# Reshaping a nanobody interface on a putative acetyltransferase

The target, a putative acetyltransferase from Hyphomicrobiales: MVPLFDKCLEKDLFMHILETTRLILRPPSHGDELLLHGLHSDPFVANAIGDGACPTREQSKAALLRFMNDWQHNGFGFWMVFVKSEGRSKFAGYCGLACSGQNLPEDPNNVELVYCVHLAASGKGIAPEAGRAAIRFAFEYLALEQVTAFIRRTNTRSLRAAPKVGLCYIRDRIYNNMMMGYFEAAPVTVVKTEVLRVSPCAK

The starting nanobody: DVQLVESGGGLVQPGGSLRLSCAASESISKFLVMAWYRQGPGEQRELVAVIYRGGNADYADSVKGRFTISRDNAKNMVYLLMSNLRPEDTAVYYCNRLGREPWGQGTQVTVSS

Structure prediction before any mutation:
């Protein structure tokens, strides 16, 4: 049975779909385990965010549950990102907002942008487009004064995308016991010329 | 822990209106999402409305068009304006941060002819 990718299955009022020119961003659902497993098993992705190891199915399910729990506890989280096309939308990865938590013990309530896309979606402006949508939600709905990001120095594609979403490099910082590039975005640094539609998940 | 005190409930006839208030013990300006819930007799607590710090709001289908949630960060207040009330709106109403402990005592709304 093929799950419905453009409908939420949860009864939470604070879950929203974001729509841009090319993209549909929807909250994760229980049916997304295989999508997330495929993304994290992409060698390009695995090398960019970790040690290149392919996760087990159990690890992918646990990650999906964490994504869903973040939405329930914070009222925001990661969106599953789909590229619109004639016929069926194609899964490209995830993008969204997270609290830094234990990775940044001096400021665990810091909100950071995360974007993670398949190799096949890389180089097409998908990550910047999704990131700009998430940042606009952060400023317009959550009224944050800033959004941050921590990017590994070896993650050249994420570093290239950062200025395109409105993130400015500030300095290197310790994050999760690693030296990372630290970035900030503020409402005045964000491009607002793109189409963005925000709608509640239908029940 | 933030303490939330609900007030403004009462007995009202069908079609009537009430404004519920939620007073917070500390600043709500740091809370990105605030919500109203309700629990009817013998029912589970259900989410009724949410309001984001940026001012946008969302509503359960059963109350959309009749209820308005708002927040006043300067006064540390969250409100629920209820209009065109129906008997099925009878419940204890709670203000909360997306289901987090602790819950307040709530305020009773009773709609009956």
């Amino acid at each position: 049975m093929v799950p419905l990718f453009d409908k939420c299955l949860e009864k939470d009022l604070f879950m929203h779909i974001l729509e841009t020119t090319r993209l549909i961003l929807r909250p994760p659902s229980h049916g997304d385990e295989l999508l997330l497993h495929g993304l994290h098993s992409d060698p390009f992705v695995a090398n960019a965010i970790g040690d290149g190891a392919c996760p087990t199915r159990e690890q992918s399910k646990a990650a999906l549950l964490r994504f869903m729990n973040d939405w329930q506890h914070n009222g925001f989280g990661f969106w599953m990102v789909f590229v619109k096309s004639e016929g069926r939308s194609k899964f490209a990865g995830y993008c969204g907002l997270a609290c830094s938590g234990q990775n940044l013990p001096e400021d665990p309530n810091n909100v950071e942008l995360v974007y993670c896309v398949h190799l096949a979606a890389s180089g097409k402006g998908i990550a910047p487009e999704a990131g700009r949508a998430a940042i606009r939600f952060a400023f317009e709905y959550l009224a944050l004064e800033q959004v941050t990001a921590f990017i590994r120095r070896t993650n050249t594609r994420s570093l290239r995308a950062a200025p395109k979403v409105g993130l400015c490099y500030i300095r290197d910082r310790i994050y999760n016991n690693m030296m990372m590039g630290y970035f900030e975005a503020a409402p005045v640094t964000v491009v607002k010329t793109e189409v963005l539609r925000v709608s509640p998940c239908a029940k | 822990d933030v303490q939330l005190v609900e007030s403004g409930g009462g007995l009202v006839q069908p079609g009537g209106s009430l404004r519920l208030s939620c007073a917070a013990s500390e600043s709500i300006s740091k809370f990105l999402v605030m919500a109203w819930y309700r629990q009817g007799p013998g029912e589970q607590r259900e989410l009724v409305a949410v309001i984001y710090r940026g001012g946008n709001a969302d509503y359960a289908d059963s109350v959309k068009g009749r209820f308005t949630i708002s927040r006043d960060n300067a006064k540390n207040m969250v409100y629920l304006l209820m209009s065109n009330l129906r008997p099925e709106d009878t419940a204890v109403y709670y203000c909360n941060r997306l289901g987090r402990e602790p819950w307040g005592q709530g305020t009773q709304v009773t709609v009956s002819s």

The site joined several stretches of the target. Loop residues L13 and F14 lay beside strand residue H16, helical H73 led toward loop residue F76, and a helix ending in Y141 and L142 ran into A143 and L144. The nanobody met this largely hydrophobic surface with all three CDRs and framework residue L47. Numbering is sequential along each chain, and every mutation was in the nanobody. All structures here were modeled, and every verdict on binding is a prediction from a computed interface score, not a measurement.

## CDR2 and the neighboring loops

Candidate 1 combined G54K and R100I. In CDR2, G54 made a backbone-to-backbone hydrogen bond with target Y141, while R100 in CDR3 lay against H73 and bonded to its backbone. The pair underperformed the starting design badly in silico, and no reliable pose emerged. Lysine may have crowded the close backbone approach, and isoleucine cannot donate a side-chain hydrogen bond.

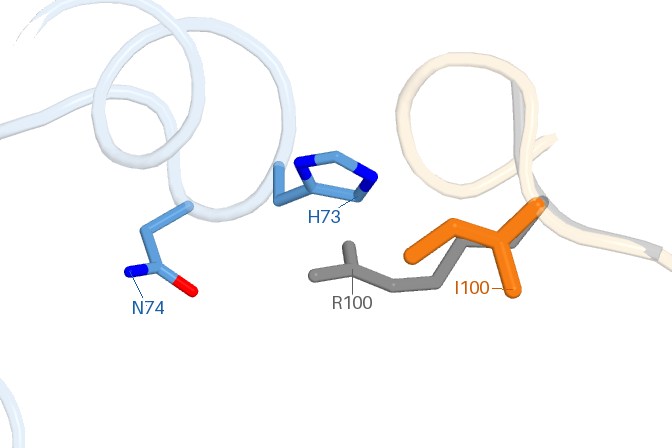
R100I is overlaid on the earlier pose near H73 and N74, with the old side chain gray, the new one orange and target residues blue. Here and below, any dashes link polar atoms that lie close in one sampled model; the text counts only contacts that most of the models share.

Candidate 2 carried Y52W and R53K. Y52 nestled against target H16, Y141 and L142, hydrogen-bonding to H16 and the F14 backbone. R53 touched A143 and bonded to the backbones of L142 and A143. This variant was far inferior by the score and could not be placed with confidence. Tryptophan lacks tyrosine's hydroxyl, and lysine keeps arginine's charge without its fan of hydrogen-bond donors, so either might have been responsible.

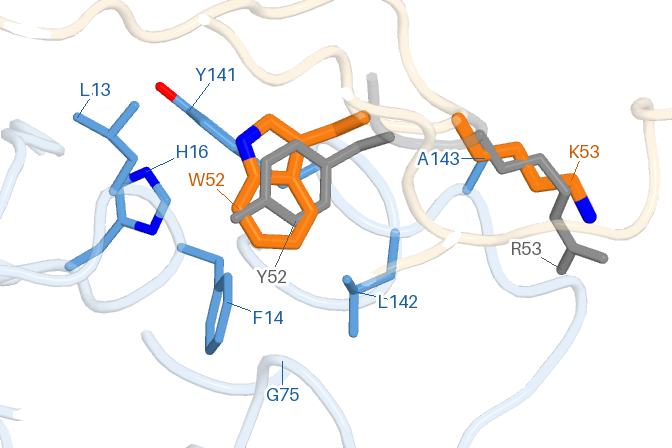
Y52W and R53K are shown with target L13, F14, H16, G75 and Y141 to A143.

Candidate 3 paired Y52D with G54V, changing both the ring beside target H16 and the glycine bonded to Y141. The calculation strongly disfavored it and left its position uncertain. Aspartate probably put charge where aromatic packing had been, while branched valine tolerates fewer backbone conformations than glycine.

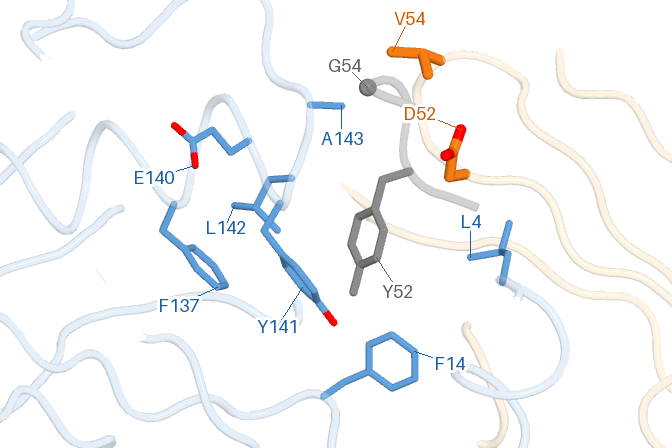
Y52D and G54V appear among target F14, F137 and E140 to A143.

In candidate 4, Y52H accompanied L98F, which replaced a CDR3 leucine resting on target F14. It was expected to be a much weaker binder, with no dependable bound structure. Histidine may have been too short to reproduce tyrosine's bonds, or phenylalanine too bulky beside F14.

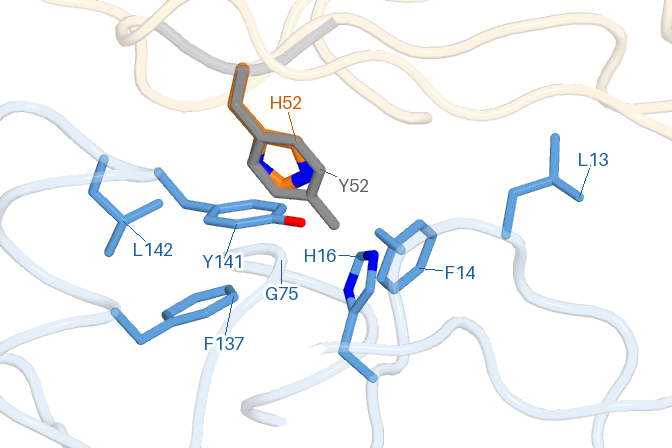
Y52H is superimposed on the earlier pose near target F14, H16, Y141 and L142.

Candidate 5 introduced L32W and R53T. L32 in CDR1 sat against target F76, L142 and L144, near the backbone held by R53. The result was far inferior by the score, and the pose was unresolved. Tryptophan may have overfilled the hydrophobic patch, and threonine has little of arginine's reach.

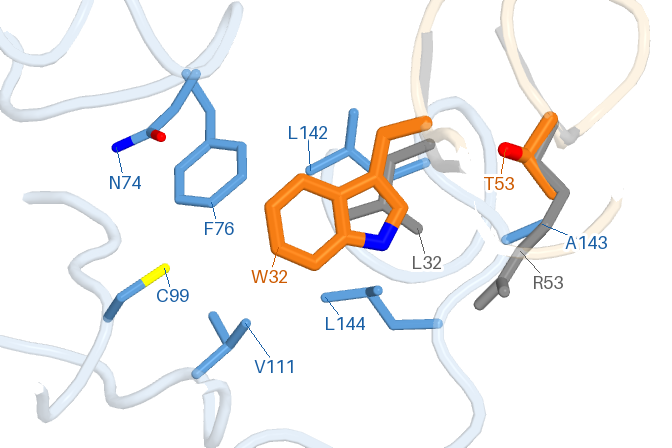
L32W and R53T are drawn with target F76, V111 and L142 to L144.

Candidate 6, R53N with G54R, shifted the arginine one place along, altering both residues bonded to the target backbone from Y141 to A143. It underperformed severely in silico and yielded no trustworthy complex. Keeping a positive charge nearby was not enough, which suggested that the loop's exact geometry mattered.

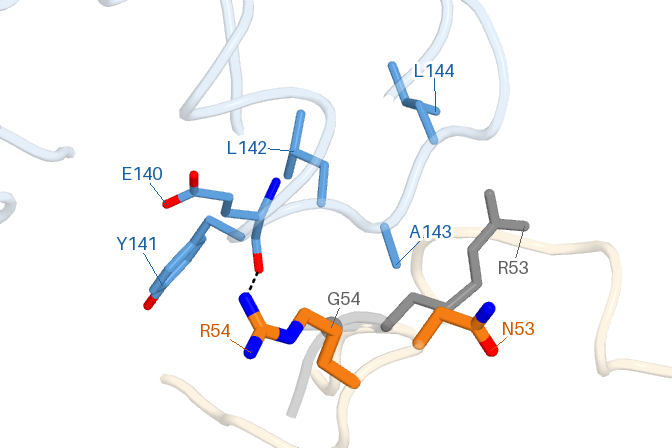
G54R and R53N are shown beside target E140 to L144.

## CDR3 and the flank of CDR2

Candidate 7 joined G54V to L98Y, replacing the residues that met target Y141 and F14, respectively. The calculation heavily disfavored the combination, and its docking was uncertain. Valine may have distorted CDR2, or a large ring may have fitted poorly at position 98. Both ideas matched earlier candidates, but neither was tested alone.

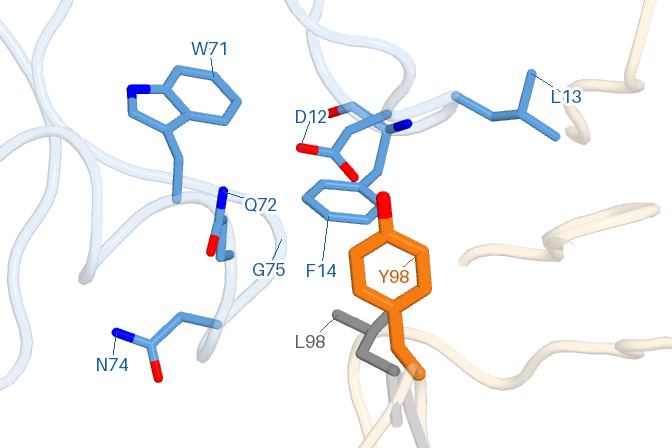
L98Y is laid onto the earlier pose near target L13, F14, Q72 and G75.

Candidate 8 confined its mutations to CDR3, with L98T at the contact with target F14 and R100K at the contact with H73. A much weaker binder was expected, and no convincing pose was found. Threonine offers less hydrophobic surface than leucine, and lysine bonds differently from arginine, though no contacts were available to test either explanation.

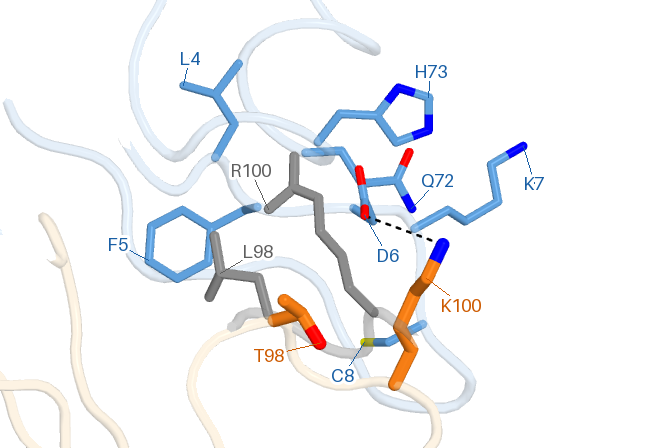
L98T and R100K appear with target L4 to C8, Q72 and H73.

Candidate 9 carried R53I and N56V, exchanging the arginine bonded to target L142 and A143 and a CDR2 asparagine that leaned on Y141. It fell far short in silico, without a credible placement. Extra hydrophobic surface apparently could not substitute for these polar side chains.

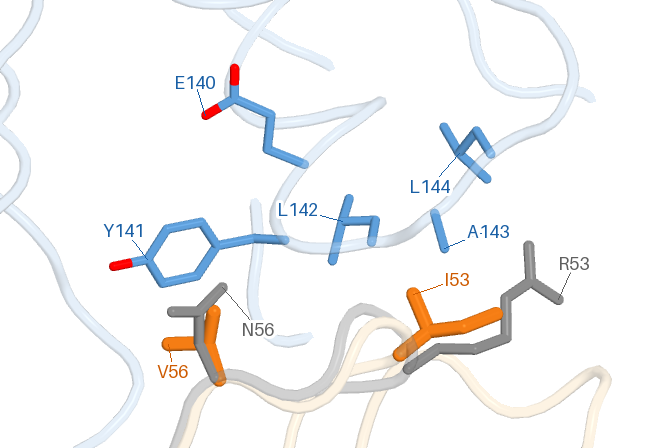
R53I and N56V are overlaid on the earlier pose beside target E140 to L144.

In candidate 10, R53A and R100I removed the arginines that bonded to the target backbone at L142 and A143 and at H73. The design was greatly inferior by the score, and its binding mode was undetermined. Neither new side chain could donate a hydrogen bond, a plausible cause.

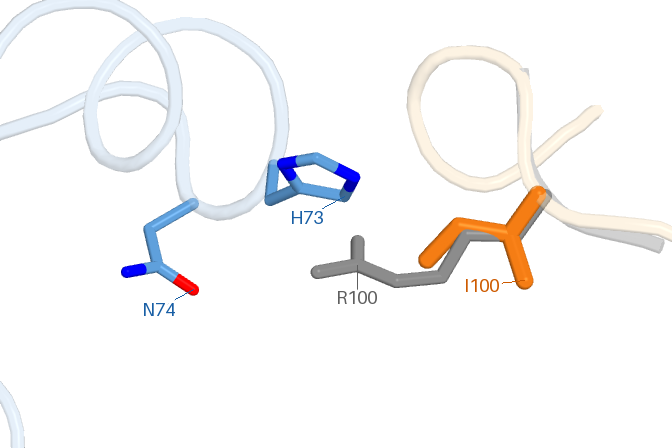
R100I is superimposed on the earlier pose next to target H73 and N74.

Candidate 11 combined R53F and N56R, at the contacts with target L142 and A143 and with Y141. It was strongly disfavored by the calculation and again lacked a reliable pose. Every replacement of R53 had now fared poorly, pointing to a need for its backbone bonds, although a second mutation had always been present. The starting nanobody remained the best design so far.

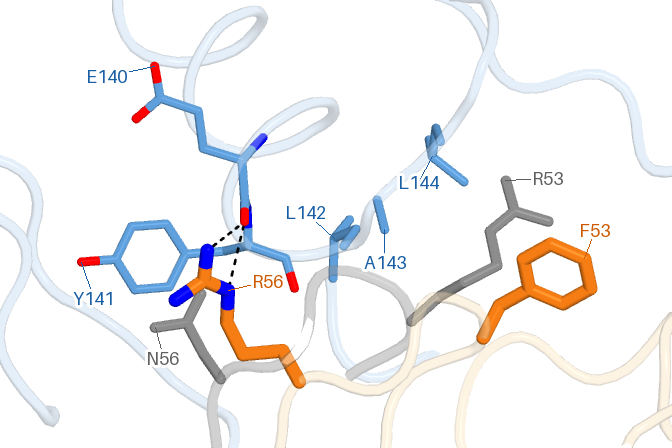
R53F and N56R are drawn alongside target E140 to L144.

Candidate 12 brought together N56H and L98P, changing the asparagine against target Y141 and the leucine against F14. It outperformed the starting design in silico and became the best design so far. H56 kept the Y141 contact, perhaps with a broader surface for meeting the aromatic ring. P98 only grazed Q72 and H73, and R100 lost both its bond and its packing with H73. The gain despite these losses hinted at a benefit from histidine, without isolating it.

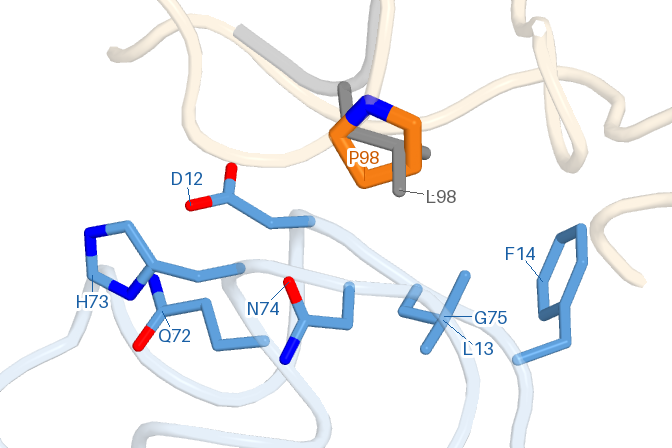
L98P is shown with target D12 to F14 and Q72 to G75.

## CDR1 and the surrounding contacts

Candidate 13 added L32F and D58P to that design, in which L32 touched target F76 and L144, and D58 in CDR2 hydrogen-bonded to H16. It was superior by the score, and both mutations were carried forward. F32 contacted V111 and L142 as well as F76 and L144. P58 gave up the H16 bond and merely brushed L13. Elsewhere, Y52 gained packing against F14, and R100 recovered its bond to the H73 backbone. Fuller packing or a backbone stiffened by proline could have contributed.

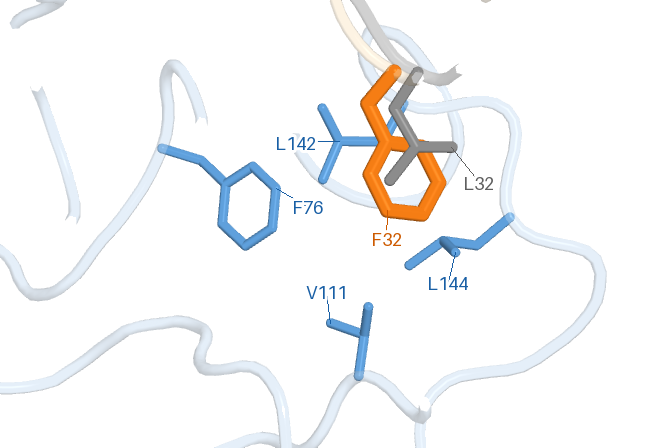
L32F is drawn among target F76, V111, L142 and L144.

Candidate 14 tested V33I and H56E. V33 in CDR1 touched target G75, and H56 rested on Y141. The variant was expected to be a weaker binder than candidate 13 and was not kept. I33 and E56 retained the same partners, so the contacts did not explain the decline. A carboxylate may simply suit the Y141 ring less well than histidine does.

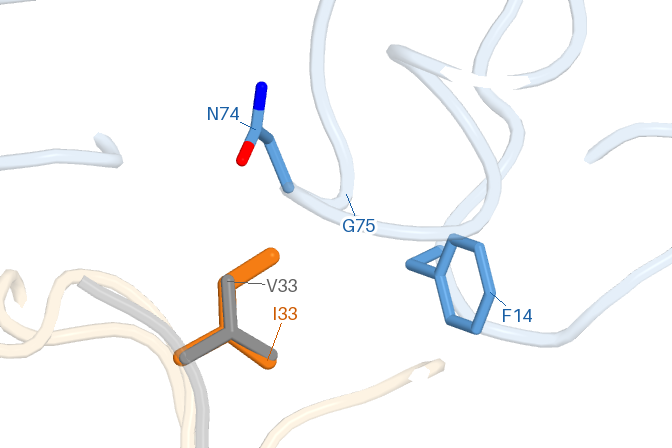
V33I appears near target F14, N74 and G75.

Candidate 15 made F32Y and Y52I. F32 occupied the patch around target F76, while Y52 packed against F14, H16, F137, Y141 and L142 and retained its hydrogen bonds. The pair underperformed candidate 13 by a wide margin in silico, with no secure pose, and was discarded. The hydroxyl added at 32 may have been unwelcome among hydrophobic residues, and isoleucine at 52 supplied neither ring nor hydroxyl.

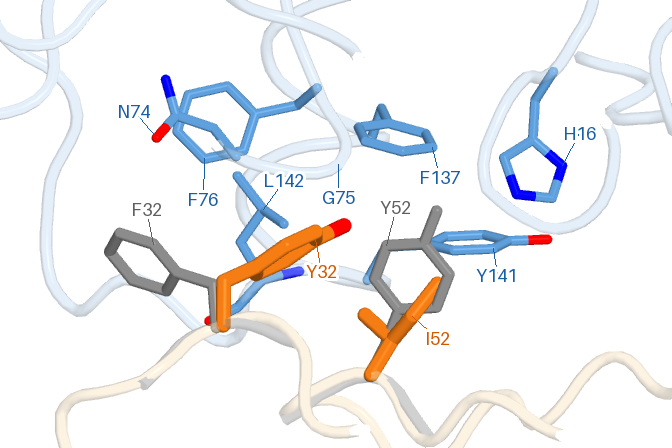
F32Y and Y52I are laid onto the earlier pose near target H16, F76, F137, Y141 and L142.

Candidate 16 restored two original leucines through F32L and P98L. In candidate 13, F32 contacted target F76, V111, L142 and L144, and P98 had settled against F14. The calculation favored the double reversion, making it the best design so far. L32 lost V111 but kept the other partners, and L98 packed on F14. Leucine may have fitted one or both sites more comfortably. Mutations that arrive in an improved pair therefore need not be helpful themselves.

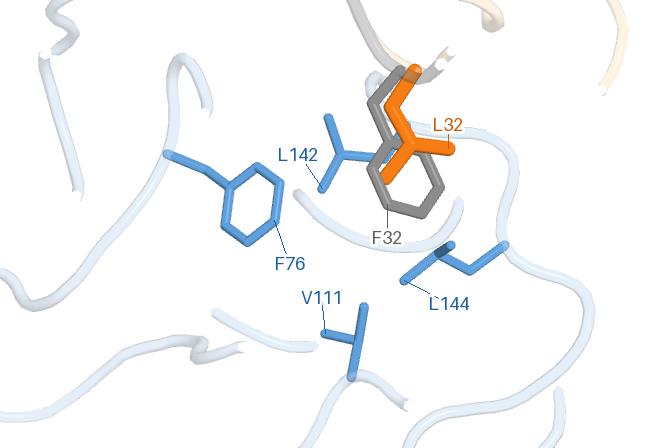
F32L is shown with target F76, V111, L142 and L144.

## What the target wants from a binder

Candidate 16 was the best design overall: DVQLVESGGGLVQPGGSLRLSCAASESISKFLVMAWYRQGPGEQRELVAVIYRGGHAPYADSVKGRFTISRDNAKNMVYLLMSNLRPEDTAVYYCNRLGREPWGQGTQVTVSS

It differed from the start only by N56H and D58P, yet was expected to be a far stronger binder. Its modeled interface was moderately confident, and the separate contributions of the two mutations remained unknown.

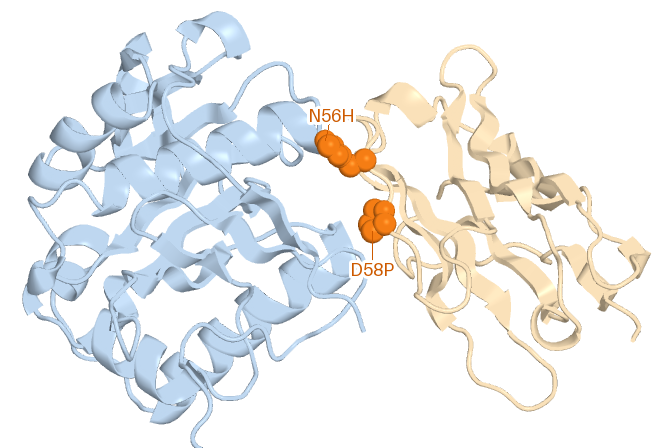
The final complex shows the target in pale blue and the nanobody in pale orange, with side chains that differ from the start as orange spheres.

The predictions favored a conserved CDR2 core. Tyrosine at 52 packed among target H16, F137, Y141 and L142 while bonding to H16 and the F14 backbone. Arginine at 53 reached the L142 and A143 backbone, and glycine at 54 bonded to the backbone of Y141. Every candidate that altered these positions fared far worse, although none changed just one residue.

Around that core, the calculations preferred leucine at 32 against target F76, L142 and L144, and leucine at 98 against F14, with L47 and V50 covering L13. They favored histidine at 56 on Y141 together with proline at 58 on L13. Arginine at 100 bonded to N74 and the H73 backbone, though one improved design did without the H73 bond.

On this paired evidence, the predictions argued against replacing the core, placing tryptophan or tyrosine at 32, putting aromatics or threonine at 98, or using valine, arginine or glutamate at 56.